The target is a bacterial polymerase beta nucleotidyltransferase domain-containing protein.

Target sequence: MADTQLIEKLRRAAAVFEGTGVLAAYAFGSRITGRPRPDSDCDVGYFRELSAAPDPLPFREEMRLADVLSQAAGVEVDLRDLSDAPLEARGRAVEEGVRLFSGDDVRRVGLERDLLARYHDYKDAFRHMHELRLRSGAGRRTH

Starting binder sequence: MELGLAVIDIAELFQSGRISSRQFDRLASKFRERYAKSEDREAYLDALYEFRDKGMDIEDFLILIAKLIAEEEERERRR

The predicted pose of the binder on its target:
Amino acid sequence: MADTQLIEKLRRAAAVFEGTGVLAAYAFGSRITGRPRPDSDCDVGYFRELSAAPDPLPFREEMRLADVLSQAAGVEVDLRDLSDAPLEARGRAVEEGVRLFSGDDVRRVGLERDLLARYHDYKDAFRHMHELRLRSGAGRRTH
Amino acid sequence: MELGLAVIDIAELFQSGRISSRQFDRLASKFRERYAKSEDREAYLDALYEFRDKGMDIEDFLILIAKLIAEEEERERRR
Repeated sequence: MADTQLIEKLRRAAAVFEGTGVLAAYAFGSRITGRPRPDSDCDVGYFRELSAAPDPLPFREEMRLADVLSQAAGVEVDLRDLSDAPLEARGRAVEEGVRLFSGDDVRRVGLERDLLARYHDYKDAFRHMHELRLRSGAGRRTH
Repeated sequence: MELGLAVIDIAELFQSGRISSRQFDRLASKFRERYAKSEDREAYLDALYEFRDKGMDIEDFLILIAKLIAEEEERERRR
């Protein structure tokens, strides 16, 4: 189980996303999966509602949001816009992360379903290619 | 003016202890990426790193940034 106190603090502070054009936000990374390094930041990723916020948030606004979250959590927060991130990064944040904020439940559910379906297809394809490489002898080893 | 205000924000966060040197570097990198099309980006970043690395007085830093903003505005008018 992830750090419950950290999650609660972040969820209270996540109201800061109201009115920003952010559709959803997630805490993820090593602090959430239960295997943090001592010097790890807390990763928080967000998705913009692209119909209303097609452009990245102003730089200074993103800094202010990150500062609010960091103060509330008591640790440094690395706040990332995941709207244009690679599929793997987006998929992990949603699948392994903990949701902190939802600005529109209907649109957020659609986002999650579409993203996770693509992410799972990607993982399945990657696993299959790995298995083929092992059968071809690409992974042959001497120990 | 937007670039100048952004680097002032980073400097103030760092001086107040709200961000570490590592987070400072991360914000500087994000600044470089966000303002990739600005002719003035590197001048602002140079000033920002000088502030942190050489222990520049915050008042001297603000004076420097004000000069950079003025220079940026003049260049934009020449178009």

Every structure and outcome here is a computed prediction, and none has been measured in a laboratory.

How does S20H+R22Y compare with the starting binder?

Prediction: It ranks worse. The binder's loop residue Ser20 hydrogen-bonds to target Glu76, partly through the backbone, whereas His20 makes no lasting contact. In helix 2, Tyr22 only grazes target Asp41, with which Arg22 forms a salt bridge. Binder Gln23 picks up Glu76, apparently without making up the loss. The starting binder remains the template, the best design so far, from which each mutant is made.

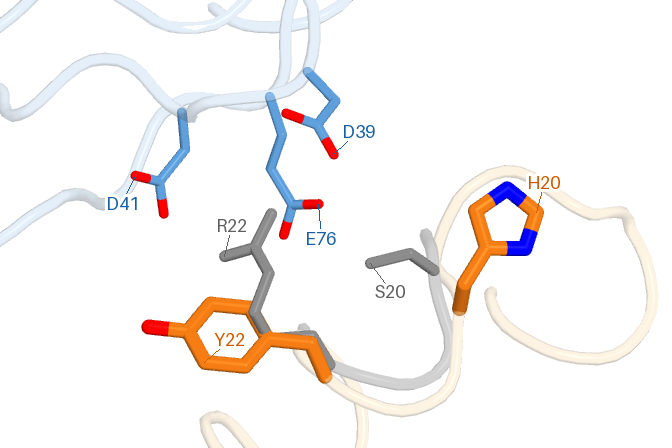
S20H+R22Y is shown near target Asp41 and Glu76, with old side chains gray, new ones orange and target residues blue. These views use one predicted model apiece and draw its polar contacts as dashes; the text follows the consensus of the predictions, so the two can differ.

What does I19K+R34F do?

Prediction: This mutant is predicted to bind far more weakly, and it cannot be placed reliably on the target. In the template, loop residue Ile19 only brushes target Glu76, but Arg34 in helix 2 hydrogen-bonds to the target's Leu57 backbone, rests on Phe59 and pairs with Glu62. Phenylalanine cannot supply those polar bonds, a plausible cause, though either change may contribute.

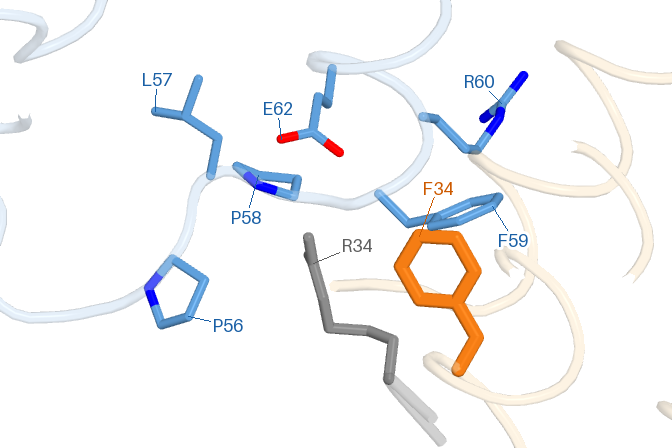
R34F is laid onto the template's pose beside target Leu57, Phe59 and Glu62.

How does Q23M+K30R fare?

Prediction: It is predicted to bind much more tightly and becomes the template. Both changes lie in helix 2. Where Gln23 skims the surface, Met23 lies against target Glu76 and Asp78. Arg30 keeps the lysine's contact with target Phe59 and salt bridge to Asp78, gives up a hydrogen bond to the Leu79 backbone, and meets Arg80 despite their like charges. Broader packing may explain the gain, but neither change is tested alone.

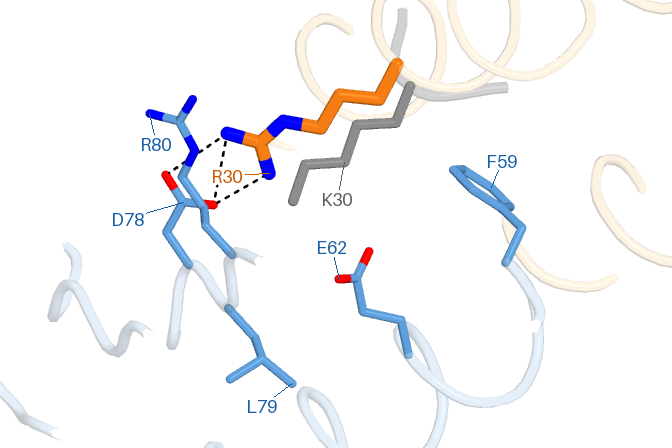
K30R is shown with target Phe59, Asp78, Leu79 and Arg80.

What follows from I10M+F51W?

Prediction: The pair is computed to be favorable, and both changes join the template. Met10 in helix 1 sits against target Met63, as Ile10 does, keeping a nonpolar match. Position 51 in helix 3 has no persistent target contact with either side chain. The contacts do not explain the improvement.

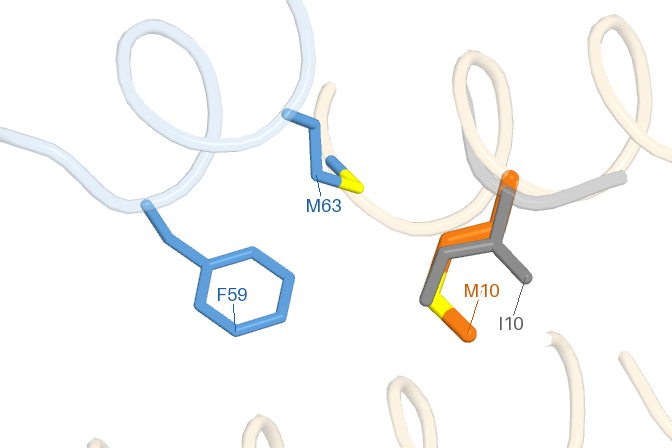
I10M is shown beside target Phe59 and Met63.

What is the effect of E2Y+L13F?

Prediction: These helix 1 changes are predicted to be very damaging. Binder Glu2 lies against target Arg60, while Tyr2 has no stable partner. Phe13 keeps the leucine's contact with target Asp67 and adds Met63. Losing an acid beside an arginine may be costly, or a ring may fit poorly at position 13.

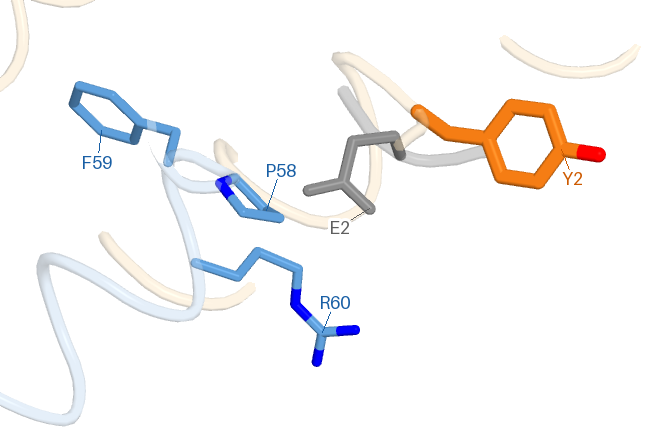
E2Y is shown near target Pro58, Phe59 and Arg60.

Where does A6G+L13H rank?

Prediction: It ranks far worse than the template. In helix 1, Gly6 stays at the edge of contact, like Ala6, and His13 touches target Met63 as well as Asp67. Binder Arg30 and Arg34 both leave target Phe59, although Arg34 gains a salt bridge to target Glu62. Glycine may loosen the helix and so disturb the neighboring packing.

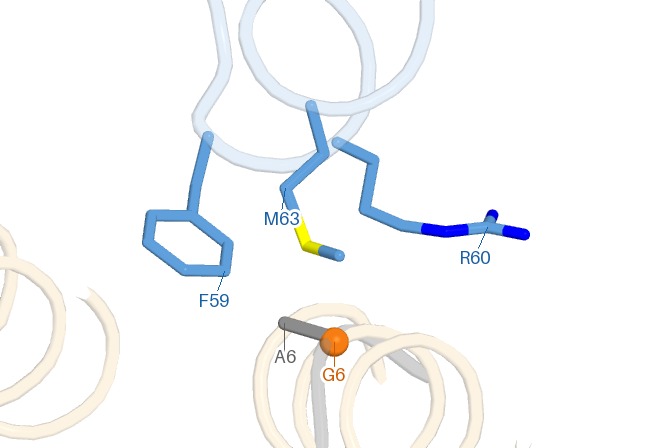
A6G is shown with target Phe59, Arg60 and Met63.

What happens with R26Y+R34W?

Prediction: Binding is predicted to be far weaker, and no dependable arrangement of the complex emerges. In the template's helix 2, Arg26 forms salt bridges with target Asp41 and Asp78, while Arg34 holds the target's Leu57 backbone and Phe59. Aromatic rings remove both positive charges, which probably suits this acidic surface poorly.

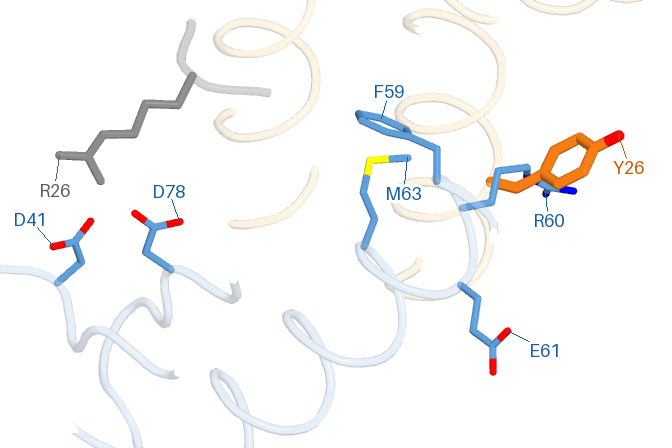
R26Y is laid onto the template's pose near target Asp41 and Asp78.

How does E2L+L13Y compare with the template?

Prediction: It is predicted to bind much worse. Binder Leu2 loses the glutamate's contact with target Arg60, and Tyr13 meets target Asp67 just as leucine does. A salt bridge gained between binder Arg22 and target Asp41 does not rescue it. As in E2Y+L13F, the lost acid and the added ring cannot be told apart as causes.

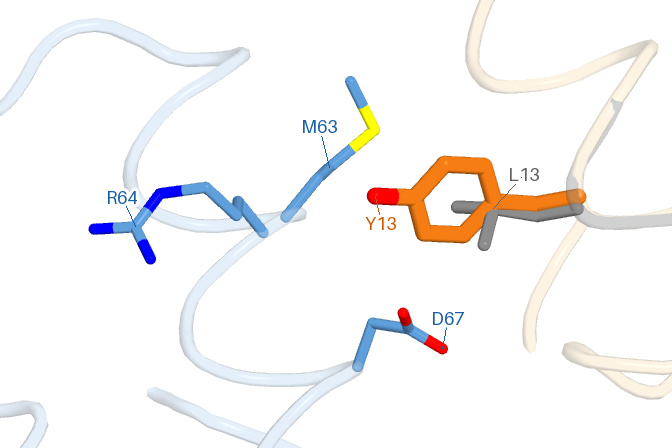
L13Y is shown beside target Met63, Arg64 and Asp67.

What does R30E+F31V do?

Prediction: This helix 2 pair is computed to be strongly unfavorable. Glu30 still touches target Phe59, but it loses the arginine's salt bridge to Asp78 and brings a negative charge close to Glu62. Binder Arg26 also loses its bridge to target Asp41. Val31 retains contact with Phe59 using a smaller side chain. Charge repulsion is a likely factor, perhaps with thinner packing.

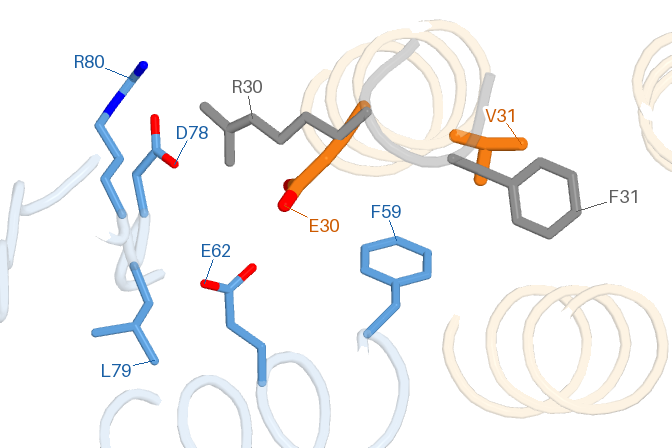
R30E+F31V is shown with target Phe59, Glu62, Asp78 and Arg80.

How does I19V+R26N fare?

Prediction: The mutant is predicted to bind more weakly. In the binder's loop, Val19 grazes target Glu76 much as isoleucine does. Asn26 replaces the arginine's salt bridges to target Asp41 and Asp78 with a hydrogen bond to Asp78. Although binder Arg30 and Arg34 gain polar contacts, a neutral amide seems a poorer match for these acids.

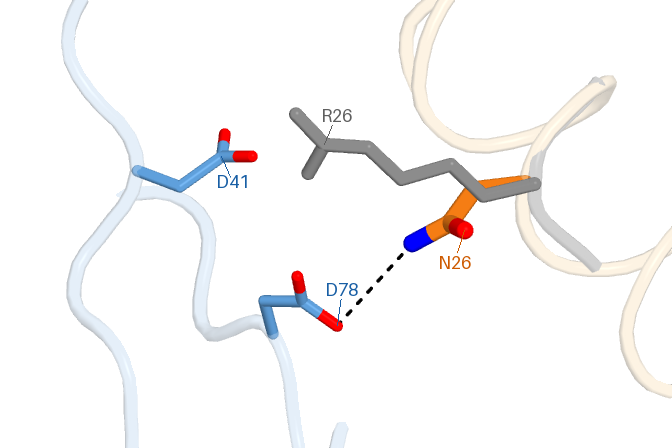
R26N is shown beside target Asp41 and Asp78.

What is the effect of M23I+L27I?

Prediction: It ranks far worse. In helix 2, Ile23 keeps the methionine's contacts with target Glu76 and Asp78 and adds Asp41, while Ile27 keeps the leucine's contact with target Met63 and adds Phe59. These contacts do not account for the drop. One possibility is that isoleucine, which branches near the backbone, sits less comfortably in this helix.

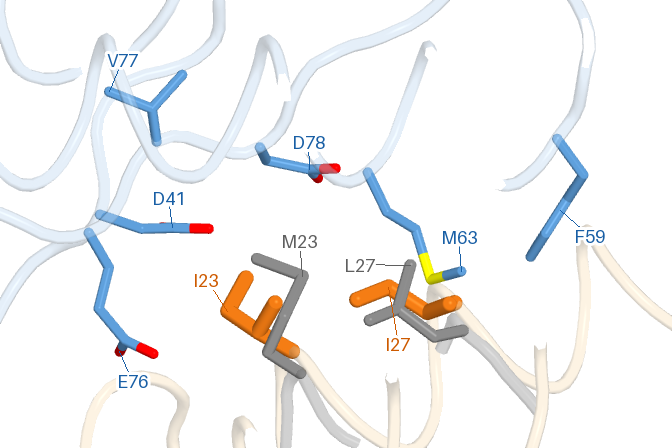
M23I+L27I is shown with target Asp41, Phe59, Met63, Glu76 and Asp78.

What happens with R26K+R79Q?

Prediction: This mutant is predicted to bind better and becomes the template. Lys26 preserves the arginine's salt bridges to target Asp41 and Asp78, consistent with positive charge being what this position needs. The binder's last residue has no regular target contact as either Arg79 or Gln79. The source of the gain is not evident from the contacts.

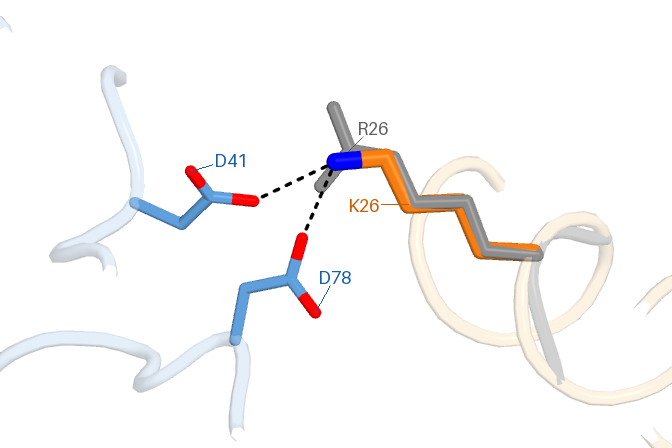
R26K is shown with target Asp41 and Asp78.

Where does R30K+Y35E rank?

Prediction: It ranks far worse. Lys30 keeps target Phe59 and Asp78 and bonds to the Leu79 backbone, but lacks the arginine's contact with Arg80. In the loop after helix 2, Tyr35 rests on target Phe59, whereas Glu35 finds no lasting partner. Binder Glu2 also leaves target Arg60. Lost packing at either changed position could be responsible.

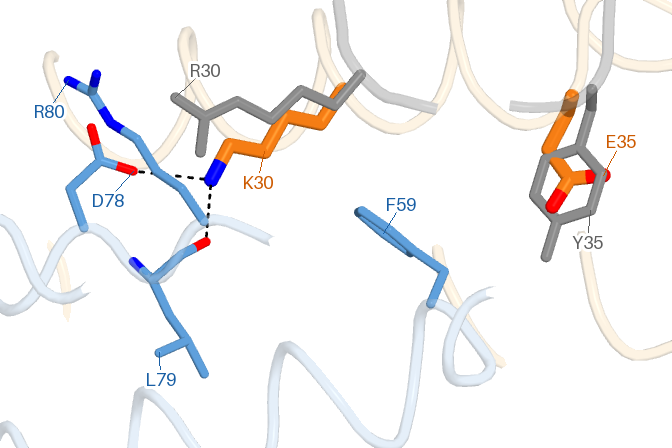
R30K+Y35E is shown near target Phe59, Asp78, Leu79 and Arg80.

What follows from A6S+M10V?

Prediction: The changes are predicted to be severely damaging, leaving the binder's placement uncertain. In the template's helix 1, Ala6 lightly touches target Phe59, Arg60 and Met63, and Met10 leans on Met63. Serine adds polarity beside a largely nonpolar patch, and valine is shorter and less suited to a helix than methionine, so either might unsettle the fit.

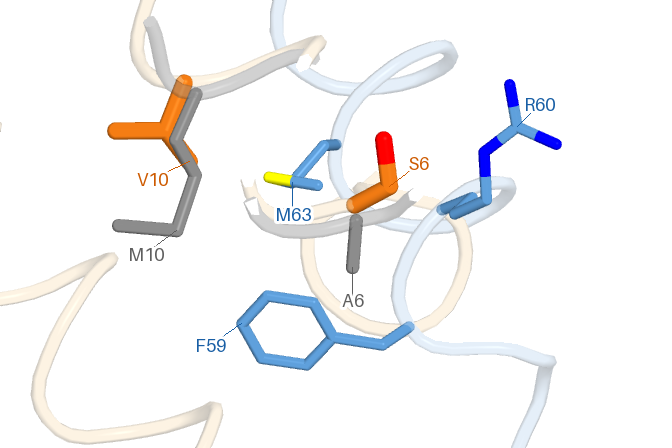
A6S+M10V is laid onto the template's pose by target Phe59, Arg60 and Met63.

How does E2D+Y35N compare with the template?

Prediction: It is computed to be unfavorable. Binder Asp2 keeps the glutamate's charge but is shorter and scarcely reaches target Arg60. Asn35 loses the tyrosine's contact with target Phe59, although binder Met10 and Leu27 now touch that ring. Reach at position 2, an aromatic surface at position 35, or both may matter.

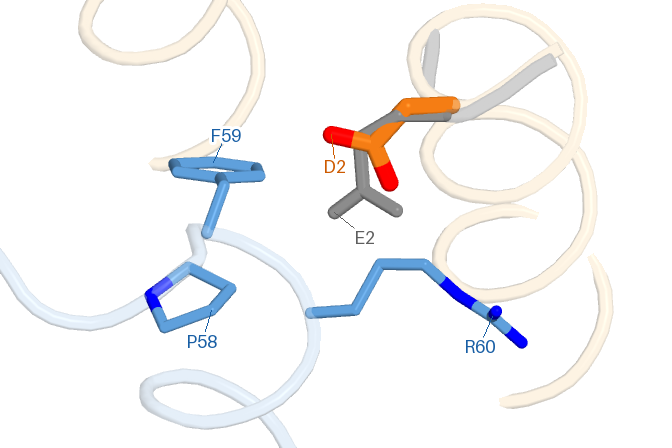
E2D is shown beside target Pro58, Phe59 and Arg60.

What does L27M+F31L do?

Prediction: The mutant is predicted to bind far more weakly. In helix 2, Met27 still meets target Met63 and Leu31 still meets target Phe59, but binder Tyr35 loses its hold on Phe59. So small a shift explains the size of the drop only partly. Exact shape may matter here as well as hydrophobicity.

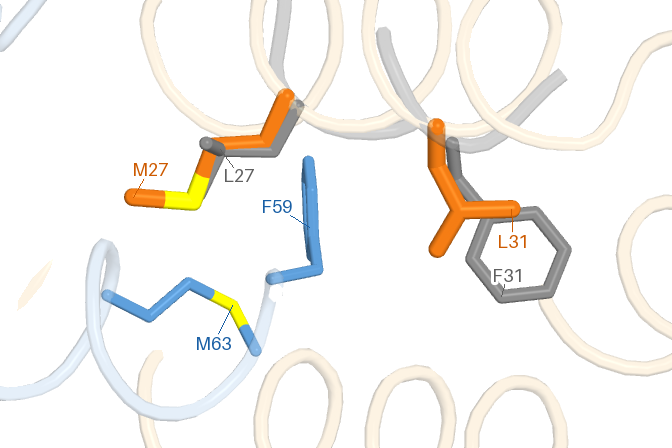
L27M+F31L is shown with target Phe59 and Met63.

How does R18D+S20P fare?

Prediction: It is predicted to bind much worse, with no trustworthy position on the target. In the template's loop, Arg18 forms a salt bridge with target Asp67 and lies along Gln71, while Ser20 hydrogen-bonds to target Glu76. Aspartate would be expected to repel Asp67, and proline has neither the hydroxyl nor the backbone NH of serine.

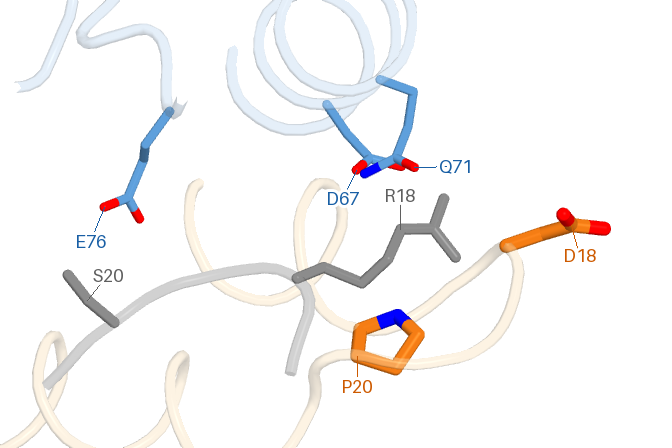
R18D+S20P is laid onto the template's pose near target Asp67, Gln71 and Glu76.

What is the effect of D9A+S20K?

Prediction: The pair is computed to be highly unfavorable, and the complex is too uncertain to read new contacts from. Alanine removes the helix 1 acid that forms a salt bridge with target Arg60. Lys20 offers a charge complementary to target Glu76, but may be unable to reproduce the serine's close hydrogen bonds. Either loss could matter.

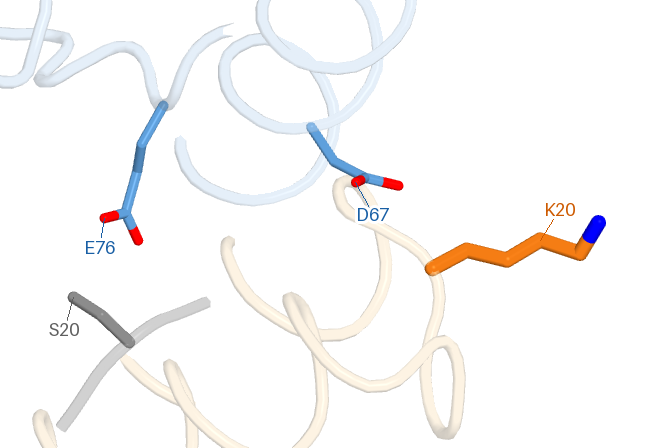
S20K is laid onto the template's pose beside target Asp67 and Glu76.

What happens with M1S+R30K?

Prediction: Much weaker binding is predicted. The binder's first residue has no sustained target contact before or after. Lys30 again trades the arginine's contact with target Arg80 for a hydrogen bond to the Leu79 backbone, and binder Glu2 again leaves target Arg60. The repeated pattern points to a preference for arginine at position 30, although R30K is never tested alone.

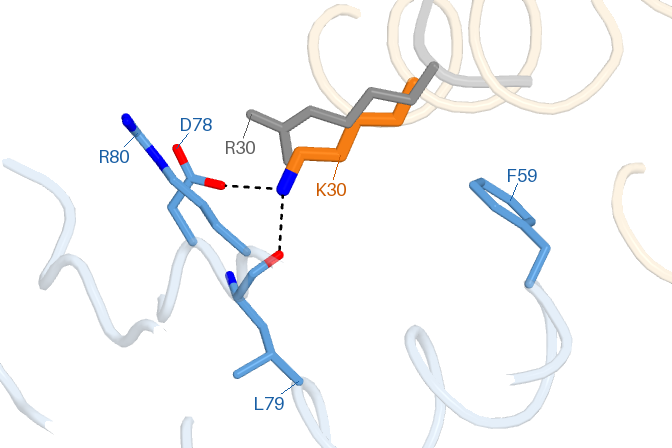
R30K is shown with target Phe59, Asp78, Leu79 and Arg80.

The best design overall carries I10M+Q23M+R26K+K30R+F51W+R79Q. It ranks far better than the starting binder, and its interface is predicted with confidence.

Final binder sequence: MELGLAVIDMAELFQSGRISSRMFDKLASRFRERYAKSEDREAYLDALYEWRDKGMDIEDFLILIAKLIAEEEERERRQ

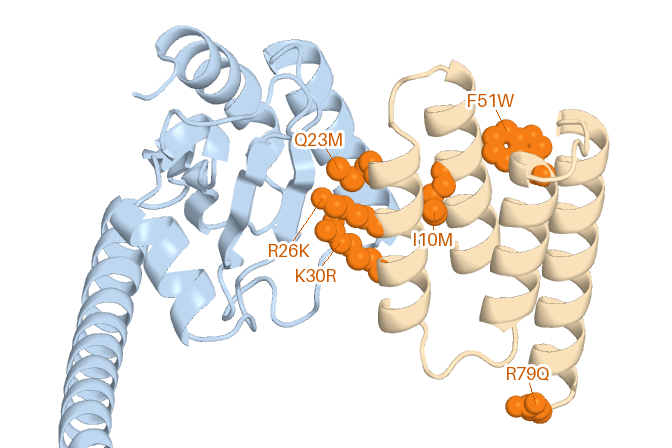
The whole final complex shows the target in pale blue and the binder in pale orange, with side chains that differ from the start as orange spheres.

The predictions favor a binder that covers the target's nonpolar Phe59 and Met63 and matches the charges around them, though paired changes make each preference an inference. Binder Met10 and Leu27 supply nonpolar packing for Met63, while aromatic Phe31 and Tyr35 join the long side chains of Arg30 and Arg34 around Phe59. The target's acids favor positive partners: binder Arg18 for Asp67, lysine or arginine at position 26 for Asp41 and Asp78, and arginine rather than lysine at position 30 for Asp78. Target Glu76 suits the binder's small, hydrogen-bonding Ser20 and flexible Met23, and target Arg60 suits the binder's acidic Glu2 and Asp9, with Leu5 alongside.

The predictions argue against removing or reversing those charges, placing rings at binder positions 13, 26 or 34, replacing Ala6 or Ser20, and shrinking the aromatics at 31 and 35. Even conservative swaps at 23 and 27 call for caution, since extra contacts need not mean tighter predicted binding.